# Substitutions in a nanobody against an Asteraceae ADP-ribosyl cyclase/cyclic ADP-ribose hydrolase

Target, ADP-ribosyl cyclase/cyclic ADP-ribose hydrolase (possibly a single domain): MAFVMSFLSSSFSVPTKRCRYDVFLSFRGEDTRNNFVDHLYSALIQKGIHAFRDDKALDKGKRISPELLKAIEESRFVVVVFSKNYAHSTWCLDELVKIMECQNQVGQKVFPVFYHVDPSHVRGQKGDFDIAFQGHEKMFRGELNKVNNWRKALVAASDLSGWHVSVDNG

Starting nanobody, numbered sequentially along the chain: DVQLVESGGGVVQPGGSLRLSCVASGYSSPYSTFGWYRQAPGKEREKVAHIFTSGRTYYADSAKGRFTISRDESKNTVYLQMNSLRPEDTAAYYCRAFDYQTLTPYWGQGTLVTVSS

All structures and changes in binding described here were computed, not measured.

## Arg56 to Tyr

Changing Arg56 to Tyr in CDR2 was predicted to be neutral, so the starting design remained the current lead. Arginine had hydrogen-bonded to the backbone of the target's Glu73. Tyrosine instead bonded to the backbone of the target's Arg18 and lay against Arg18 and Glu74, apparently an even trade.

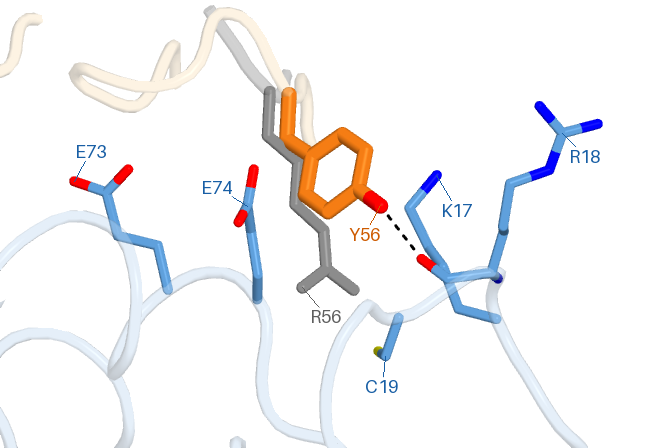
Arg56 to Tyr near the target's Arg18, Glu73 and Glu74, with the old side chain gray, the new one orange and target residues blue. Here and below, any dashes link polar atoms that lie close in one sampled model; the text goes by what most predictions agree on, which may be fewer bonds.

## His50 to Ser, Gln101 to His and Thr102 to Asp

With His50 to Ser in CDR2, plus Gln101 to His and Thr102 to Asp in CDR3, the modelled interaction got weaker, and the mutant was dropped. Ser50 replaced histidine's packing against the target's Gln105 with a hydrogen bond. Residue 101, previously just grazing the target's Lys146, now met Arg63 through packing and a backbone hydrogen bond, while residue 102 stayed peripheral. No single substitution could be blamed.

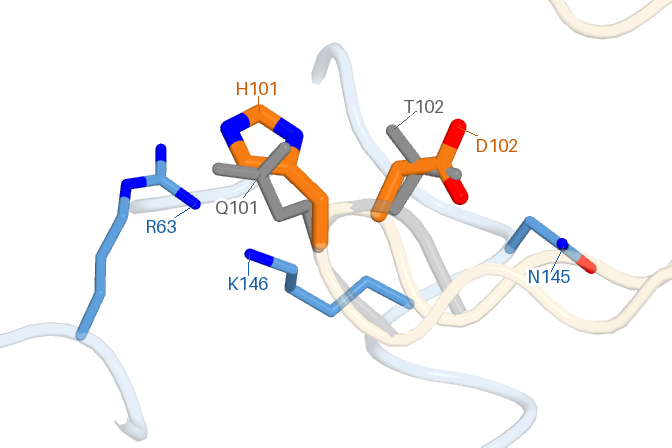
Gln101 to His and Thr102 to Asp, with the target's Arg63, Asn145 and Lys146.

## Phe52 to His

Replacing Phe52 with His in CDR2 was predicted to diminish binding greatly, and the current lead stood. Phenylalanine had rested against the target's Glu73, Cys102 and Val106. The mutant could not be placed reliably, leaving its contacts unknown. A polar ring may have been a poor match for this partly hydrophobic patch.

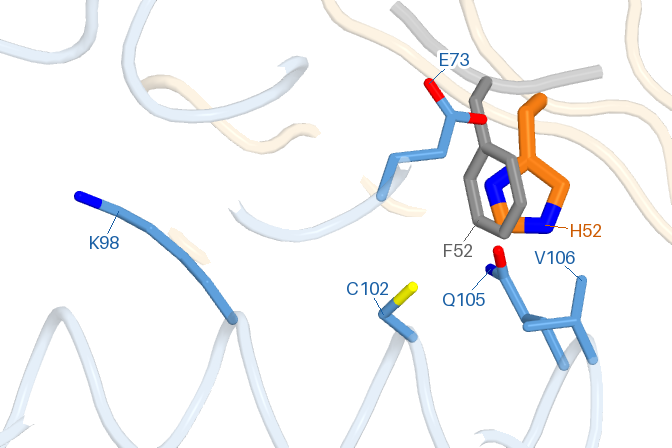
Phe52 to His, with the target's Glu73, Cys102 and Val106.

## Ser54 to Asn

The mutant with Ser54 changed to Asn in CDR2 was predicted to bind more weakly and was set aside. Serine had hydrogen-bonded to the target's Glu73 through its backbone and side chain, whereas the longer asparagine bonded to Glu74 instead. Contacts shifted elsewhere too, with the binder's Phe98 leaving the target's Val97. Serine's short reach probably suited the close approach to Glu73.

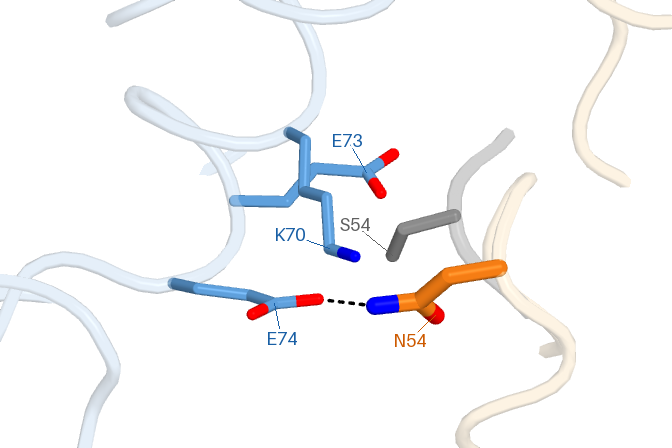
Ser54 to Asn, with the target's Lys70, Glu73 and Glu74.

## Arg96 to Trp

Substituting Arg96 with Trp in CDR3 was predicted to be harmful, and it was not kept. Arginine had formed a salt bridge with the target's Glu101, which the uncharged tryptophan hardly reached. The binder's framework residue Lys47 also lost its hydrogen bond to the backbone of the target's Asn104. Losing the charge pair was the likeliest cost.

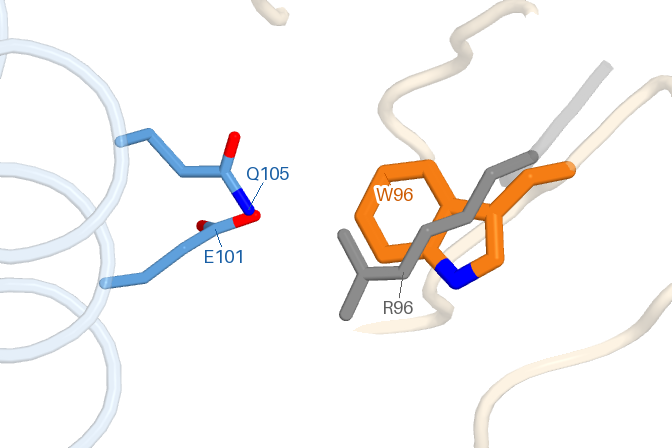
Arg96 to Trp, with the target's Glu101 and Gln105.

## Leu103 to Glu

Changing Leu103 to Glu in CDR3 was predicted to be strongly deleterious, leaving the current lead unchanged. Leucine had nestled against the target's Val97, Lys146 and Trp150, with its backbone hydrogen-bonded to Asn149. Glutamate kept that bond and the Val97 contact but lost the rest. It also brought negative charge near the target's Asp94, probably adding repulsion to the loss of hydrophobic packing.

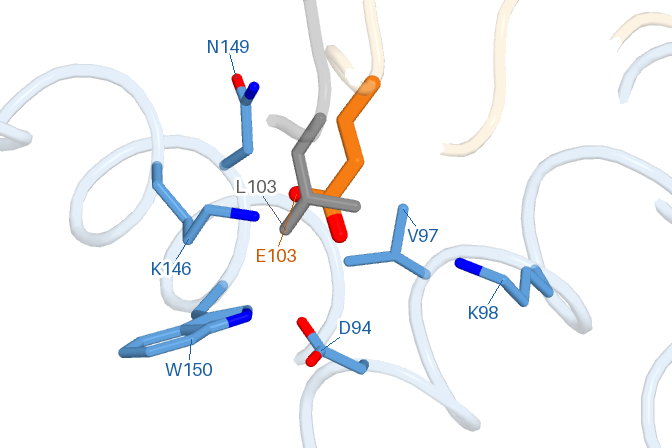
Leu103 to Glu, with the target's Asp94, Val97, Lys146 and Trp150.

## Phe52 to Trp, Tyr58 to Phe and Tyr100 to Met

Combining Phe52 to Trp and Tyr58 to Phe in CDR2 with Tyr100 to Met in CDR3 left predicted binding about the same, and none was adopted. Trp52 covered the same target residues as phenylalanine, and Phe58 still met the target's Val106 without a hydroxyl. Met100 retained tyrosine's contacts with the target's Leu69 and Lys98, but not Glu101. The binder's Ser54 stopped hydrogen-bonding to the target's Glu73, so gains and losses may have cancelled.

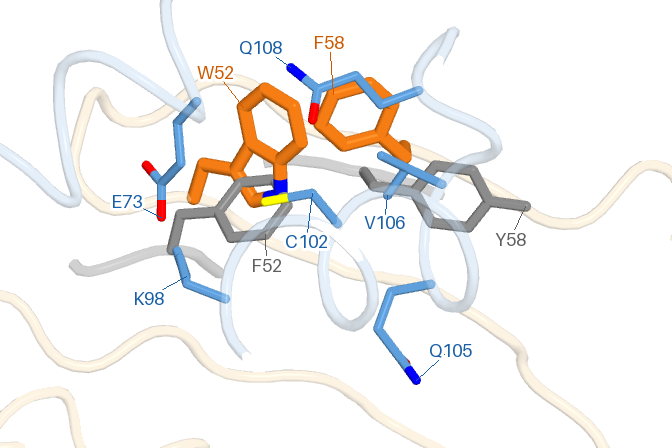
Phe52 to Trp and Tyr58 to Phe, with the target's Glu73, Cys102 and Val106.

## Leu103 to Lys

The modelled interaction got weaker when Leu103 was changed to Lys, so leucine stayed. Lysine formed a salt bridge with the target's Asp94 and preserved the contacts with Val97, Lys146 and Asn149, but lost Trp150. The complementary charge may explain why it fared less poorly than glutamate, yet it apparently could not replace leucine's hydrophobic fit.

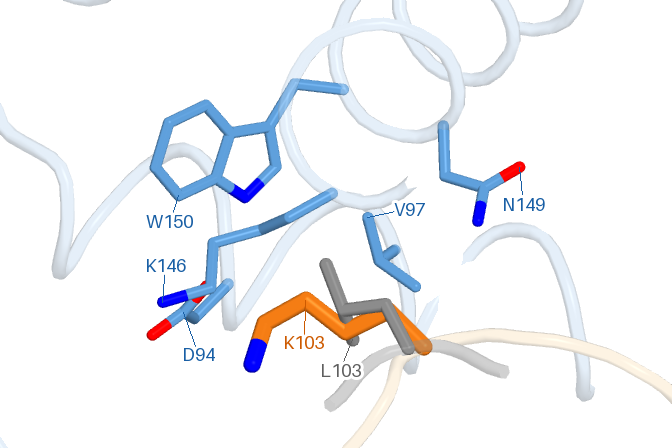
Leu103 to Lys, with the target's Asp94, Val97 and Trp150.

## Thr53 to Ile

Changing Thr53 to Ile in CDR2 was predicted to boost binding, and this mutant became the current lead. Threonine's side-chain hydrogen bond to the target's Glu73 disappeared, while the backbone bond survived. Isoleucine added packing against the target's Leu69 and Lys70. Lysine has a long hydrocarbon stem, so these helical neighbours plausibly offered a nonpolar surface worth more than the lost bond.

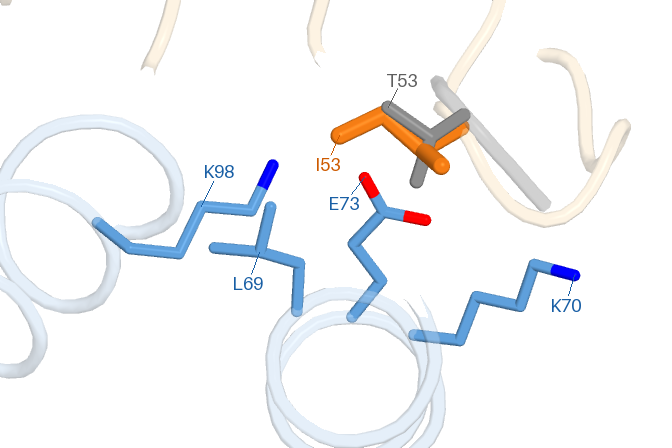
Thr53 to Ile, with the target's Leu69, Lys70 and Glu73.

## Pro30 to Glu

On the Ile53 background, Pro30 to Glu in CDR1 was predicted to be beneficial and was carried forward. Both side chains lay against the target's Pro66, so the direct contact did not explain the gain. The binder's neighbouring Tyr31, however, gained a hydrogen bond to the backbone of the target's Ile64 and packing against Leu69. Removing proline's rigid ring may have let the loop settle differently.

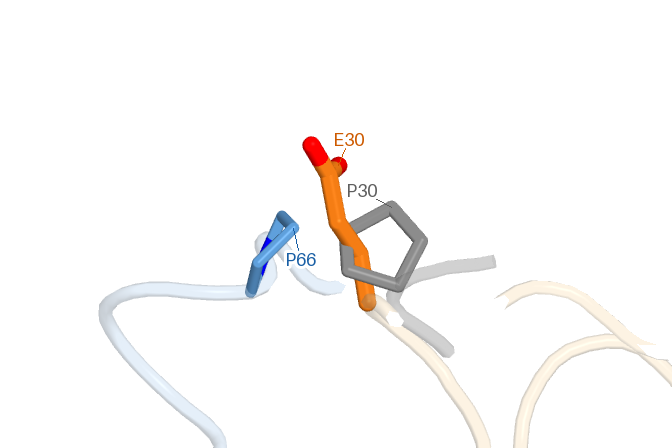
Pro30 to Glu, with the target's Pro66.

## Phe52 to Leu

Replacing Phe52 with Leu was predicted to be harmless but brought no clear gain, so the current lead kept phenylalanine. The smaller leucine gave up the target's Cys102 while still meeting Glu73 and Val106. Alongside the histidine and tryptophan mutants, this suggested that hydrophobic character mattered more here than an aromatic ring.

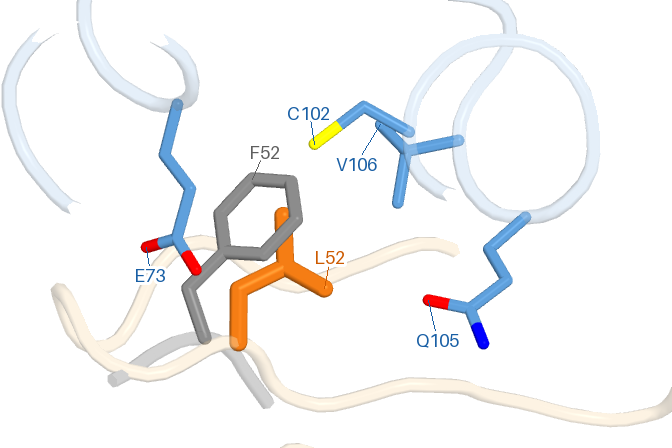
Phe52 to Leu, with the target's Glu73, Cys102 and Val106.

## Thr104 to Arg

Changing Thr104 to Arg in CDR3 made little difference to the modelled interaction and was not retained. Threonine had hydrogen-bonded to the target's Asn145 in the starting design, but had no consistent partner in the current lead. Arginine only brushed the target's Asn145 and Asn149, as might be expected at the rim of an interface.

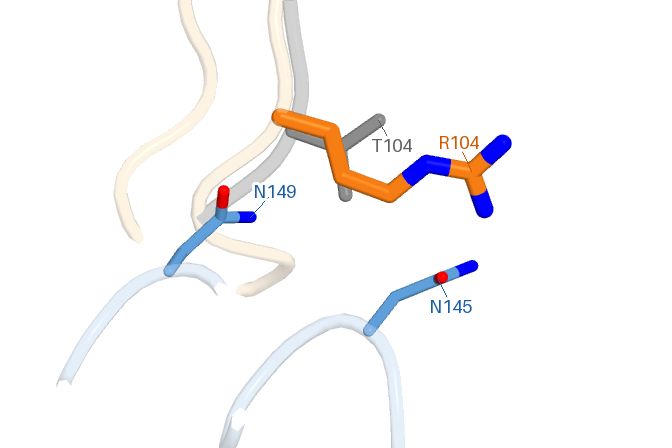
Thr104 to Arg, with the target's Asn145 and Asn149.

## Leu103 to Trp

With Leu103 changed to Trp, the nanobody was predicted to bind much more weakly, and the mutant was discarded. Tryptophan touched the target's Asp94, Val97 and Lys146 but lost leucine's packing against Trp150 and its backbone bond to Asn149. The binder's Phe98 also left the target's Val97. The large ring probably did not fit, suggesting that shape mattered here as well as hydrophobicity.

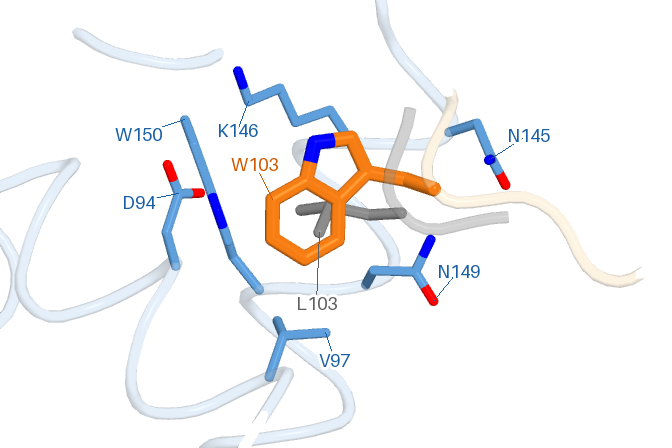
Leu103 to Trp, with the target's Val97, Asn149 and Trp150.

## Tyr100 to Asp

Substituting Tyr100 with Asp was predicted to be very harmful, so tyrosine remained. It had spanned the target's Leu69, Lys98 and Glu101. Aspartate kept Leu69 and Lys98, even forming a salt bridge with the lysine, but lost Glu101 and sat near the like-charged Glu73. Methionine had also lost Glu101 in a neutral combination, so the likelier problems were aspartate's charge and small nonpolar surface.

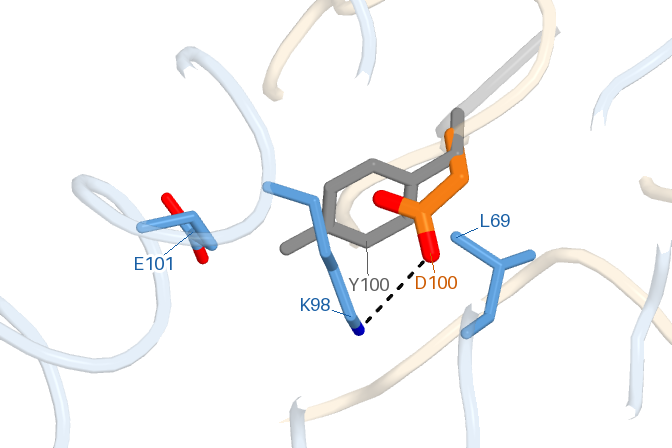
Tyr100 to Asp, with the target's Leu69, Lys98 and Glu101.

## Phe98 to Arg

The modelled interaction became far weaker with Phe98 changed to Arg in CDR3, and the current lead was unchanged. Phenylalanine had lain across the target's Val97 and Glu101. Arginine formed a salt bridge with Glu101 but abandoned Val97. That glutamate already paired with the binder's Arg96, so another positive charge probably offered little in return for the lost hydrophobic contact.

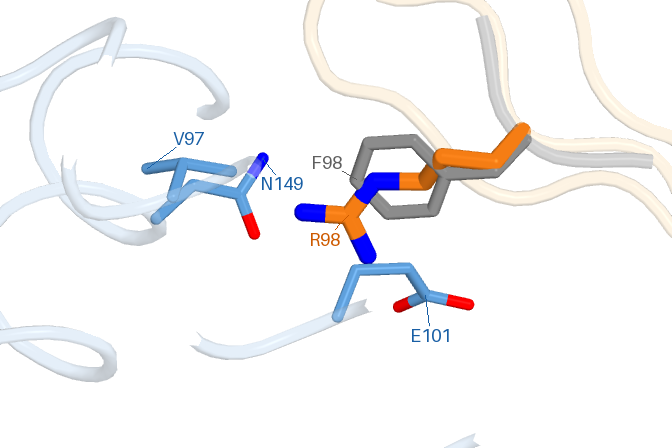
Phe98 to Arg, with the target's Val97 and Glu101.

## Thr102 to Val

Changing Thr102 to Val was predicted to be neutral, and it was not carried forward. These similarly shaped side chains both merely skimmed the target's Lys146, so exchanging a hydroxyl for a methyl group probably mattered little. The binder's Tyr31 lost its bond to the backbone of the target's Ile64 without evident cost.

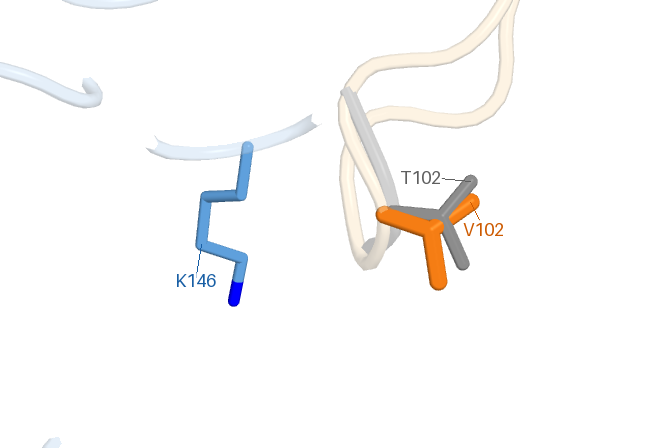
Thr102 to Val, with the target's Lys146.

## Thr33 to Asp, Phe52 to Leu and Ile53 to Val

Together, Thr33 to Asp in CDR1 and Phe52 to Leu and Ile53 to Val in CDR2 were predicted to boost binding, making this mutant the current lead. Thr33 had scarcely reached the target's Glu73 and Lys98, whereas Asp33 formed a salt bridge with Lys98, despite lying near the like-charged Glu73. Leu52 again gave up the target's Cys102. Val53 lost the target's Leu69 but kept Lys70 and the backbone bond to Glu73. The salt bridge was a plausible contributor, but neither Asp33 nor Val53 was tested alone, so the gain belonged to the combination.

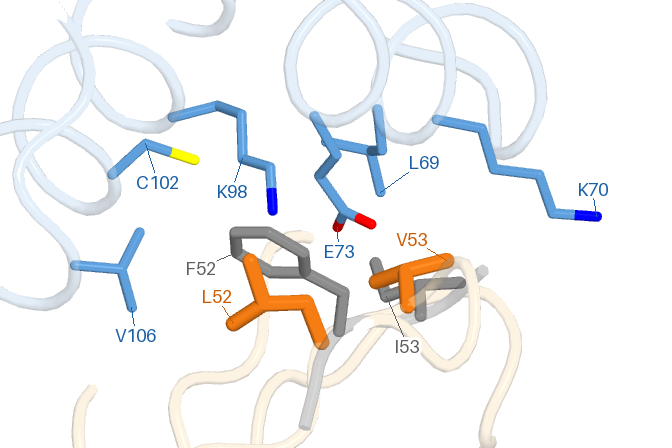
Ile53 to Val and Phe52 to Leu, with the target's Leu69, Lys70, Glu73 and Val106.

## The resulting design

The best design overall carried Pro30 to Glu, Thr33 to Asp, Phe52 to Leu and Thr53 to Val. It was predicted to bind much more tightly than the starting nanobody, with a confidently modelled interface.

Final sequence: DVQLVESGGGVVQPGGSLRLSCVASGYSSEYSDFGWYRQAPGKEREKVAHILVSGRTYYADSAKGRFTISRDESKNTVYLQMNSLRPEDTAAYYCRAFDYQTLTPYWGQGTLVTVSS

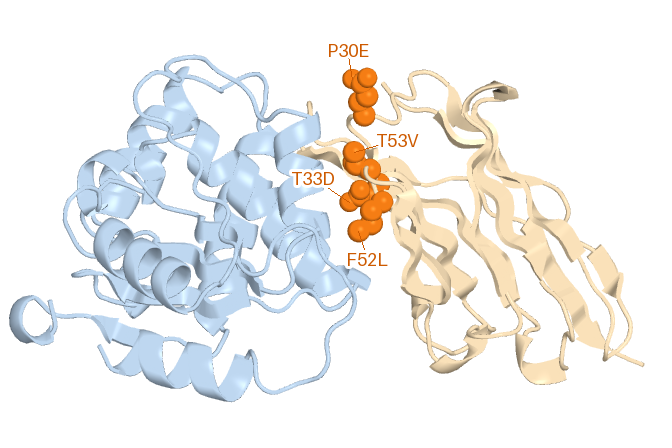
The whole final complex, with the target pale blue, the binder pale orange and side chains that differ from the start as orange spheres.

## What this target wants from a binder

In CDR3, the predictions favored keeping Leu103 against the target's Val97 and Trp150, a contact that every replacement disrupted at Trp150. They also favored the binder's Phe98 over the target's Val97, Arg96 paired with the target's Glu101, and a large, uncharged residue 100 across the target's Leu69 and Lys98.

In CDR2, they favored a hydrophobic residue 52 beside the target's Val106, a branched nonpolar residue 53 against its Lys70, and a small Ser54 bonded to its Glu73. In CDR1, glutamate outperformed proline at position 30, and Asp33 facing the target's Lys98 was favored as part of a combination. Binder positions 56, 102 and 104 tolerated change without clear gain.

The predictions argued against histidine at binder position 52, asparagine at 54, tryptophan at 96, and charge or extra bulk at 103. Above all, they disfavored trading a well-fitted hydrophobic or aromatic side chain for a salt bridge: at binder positions 98, 100 and 103, the new charge pair formed, yet predicted binding fell.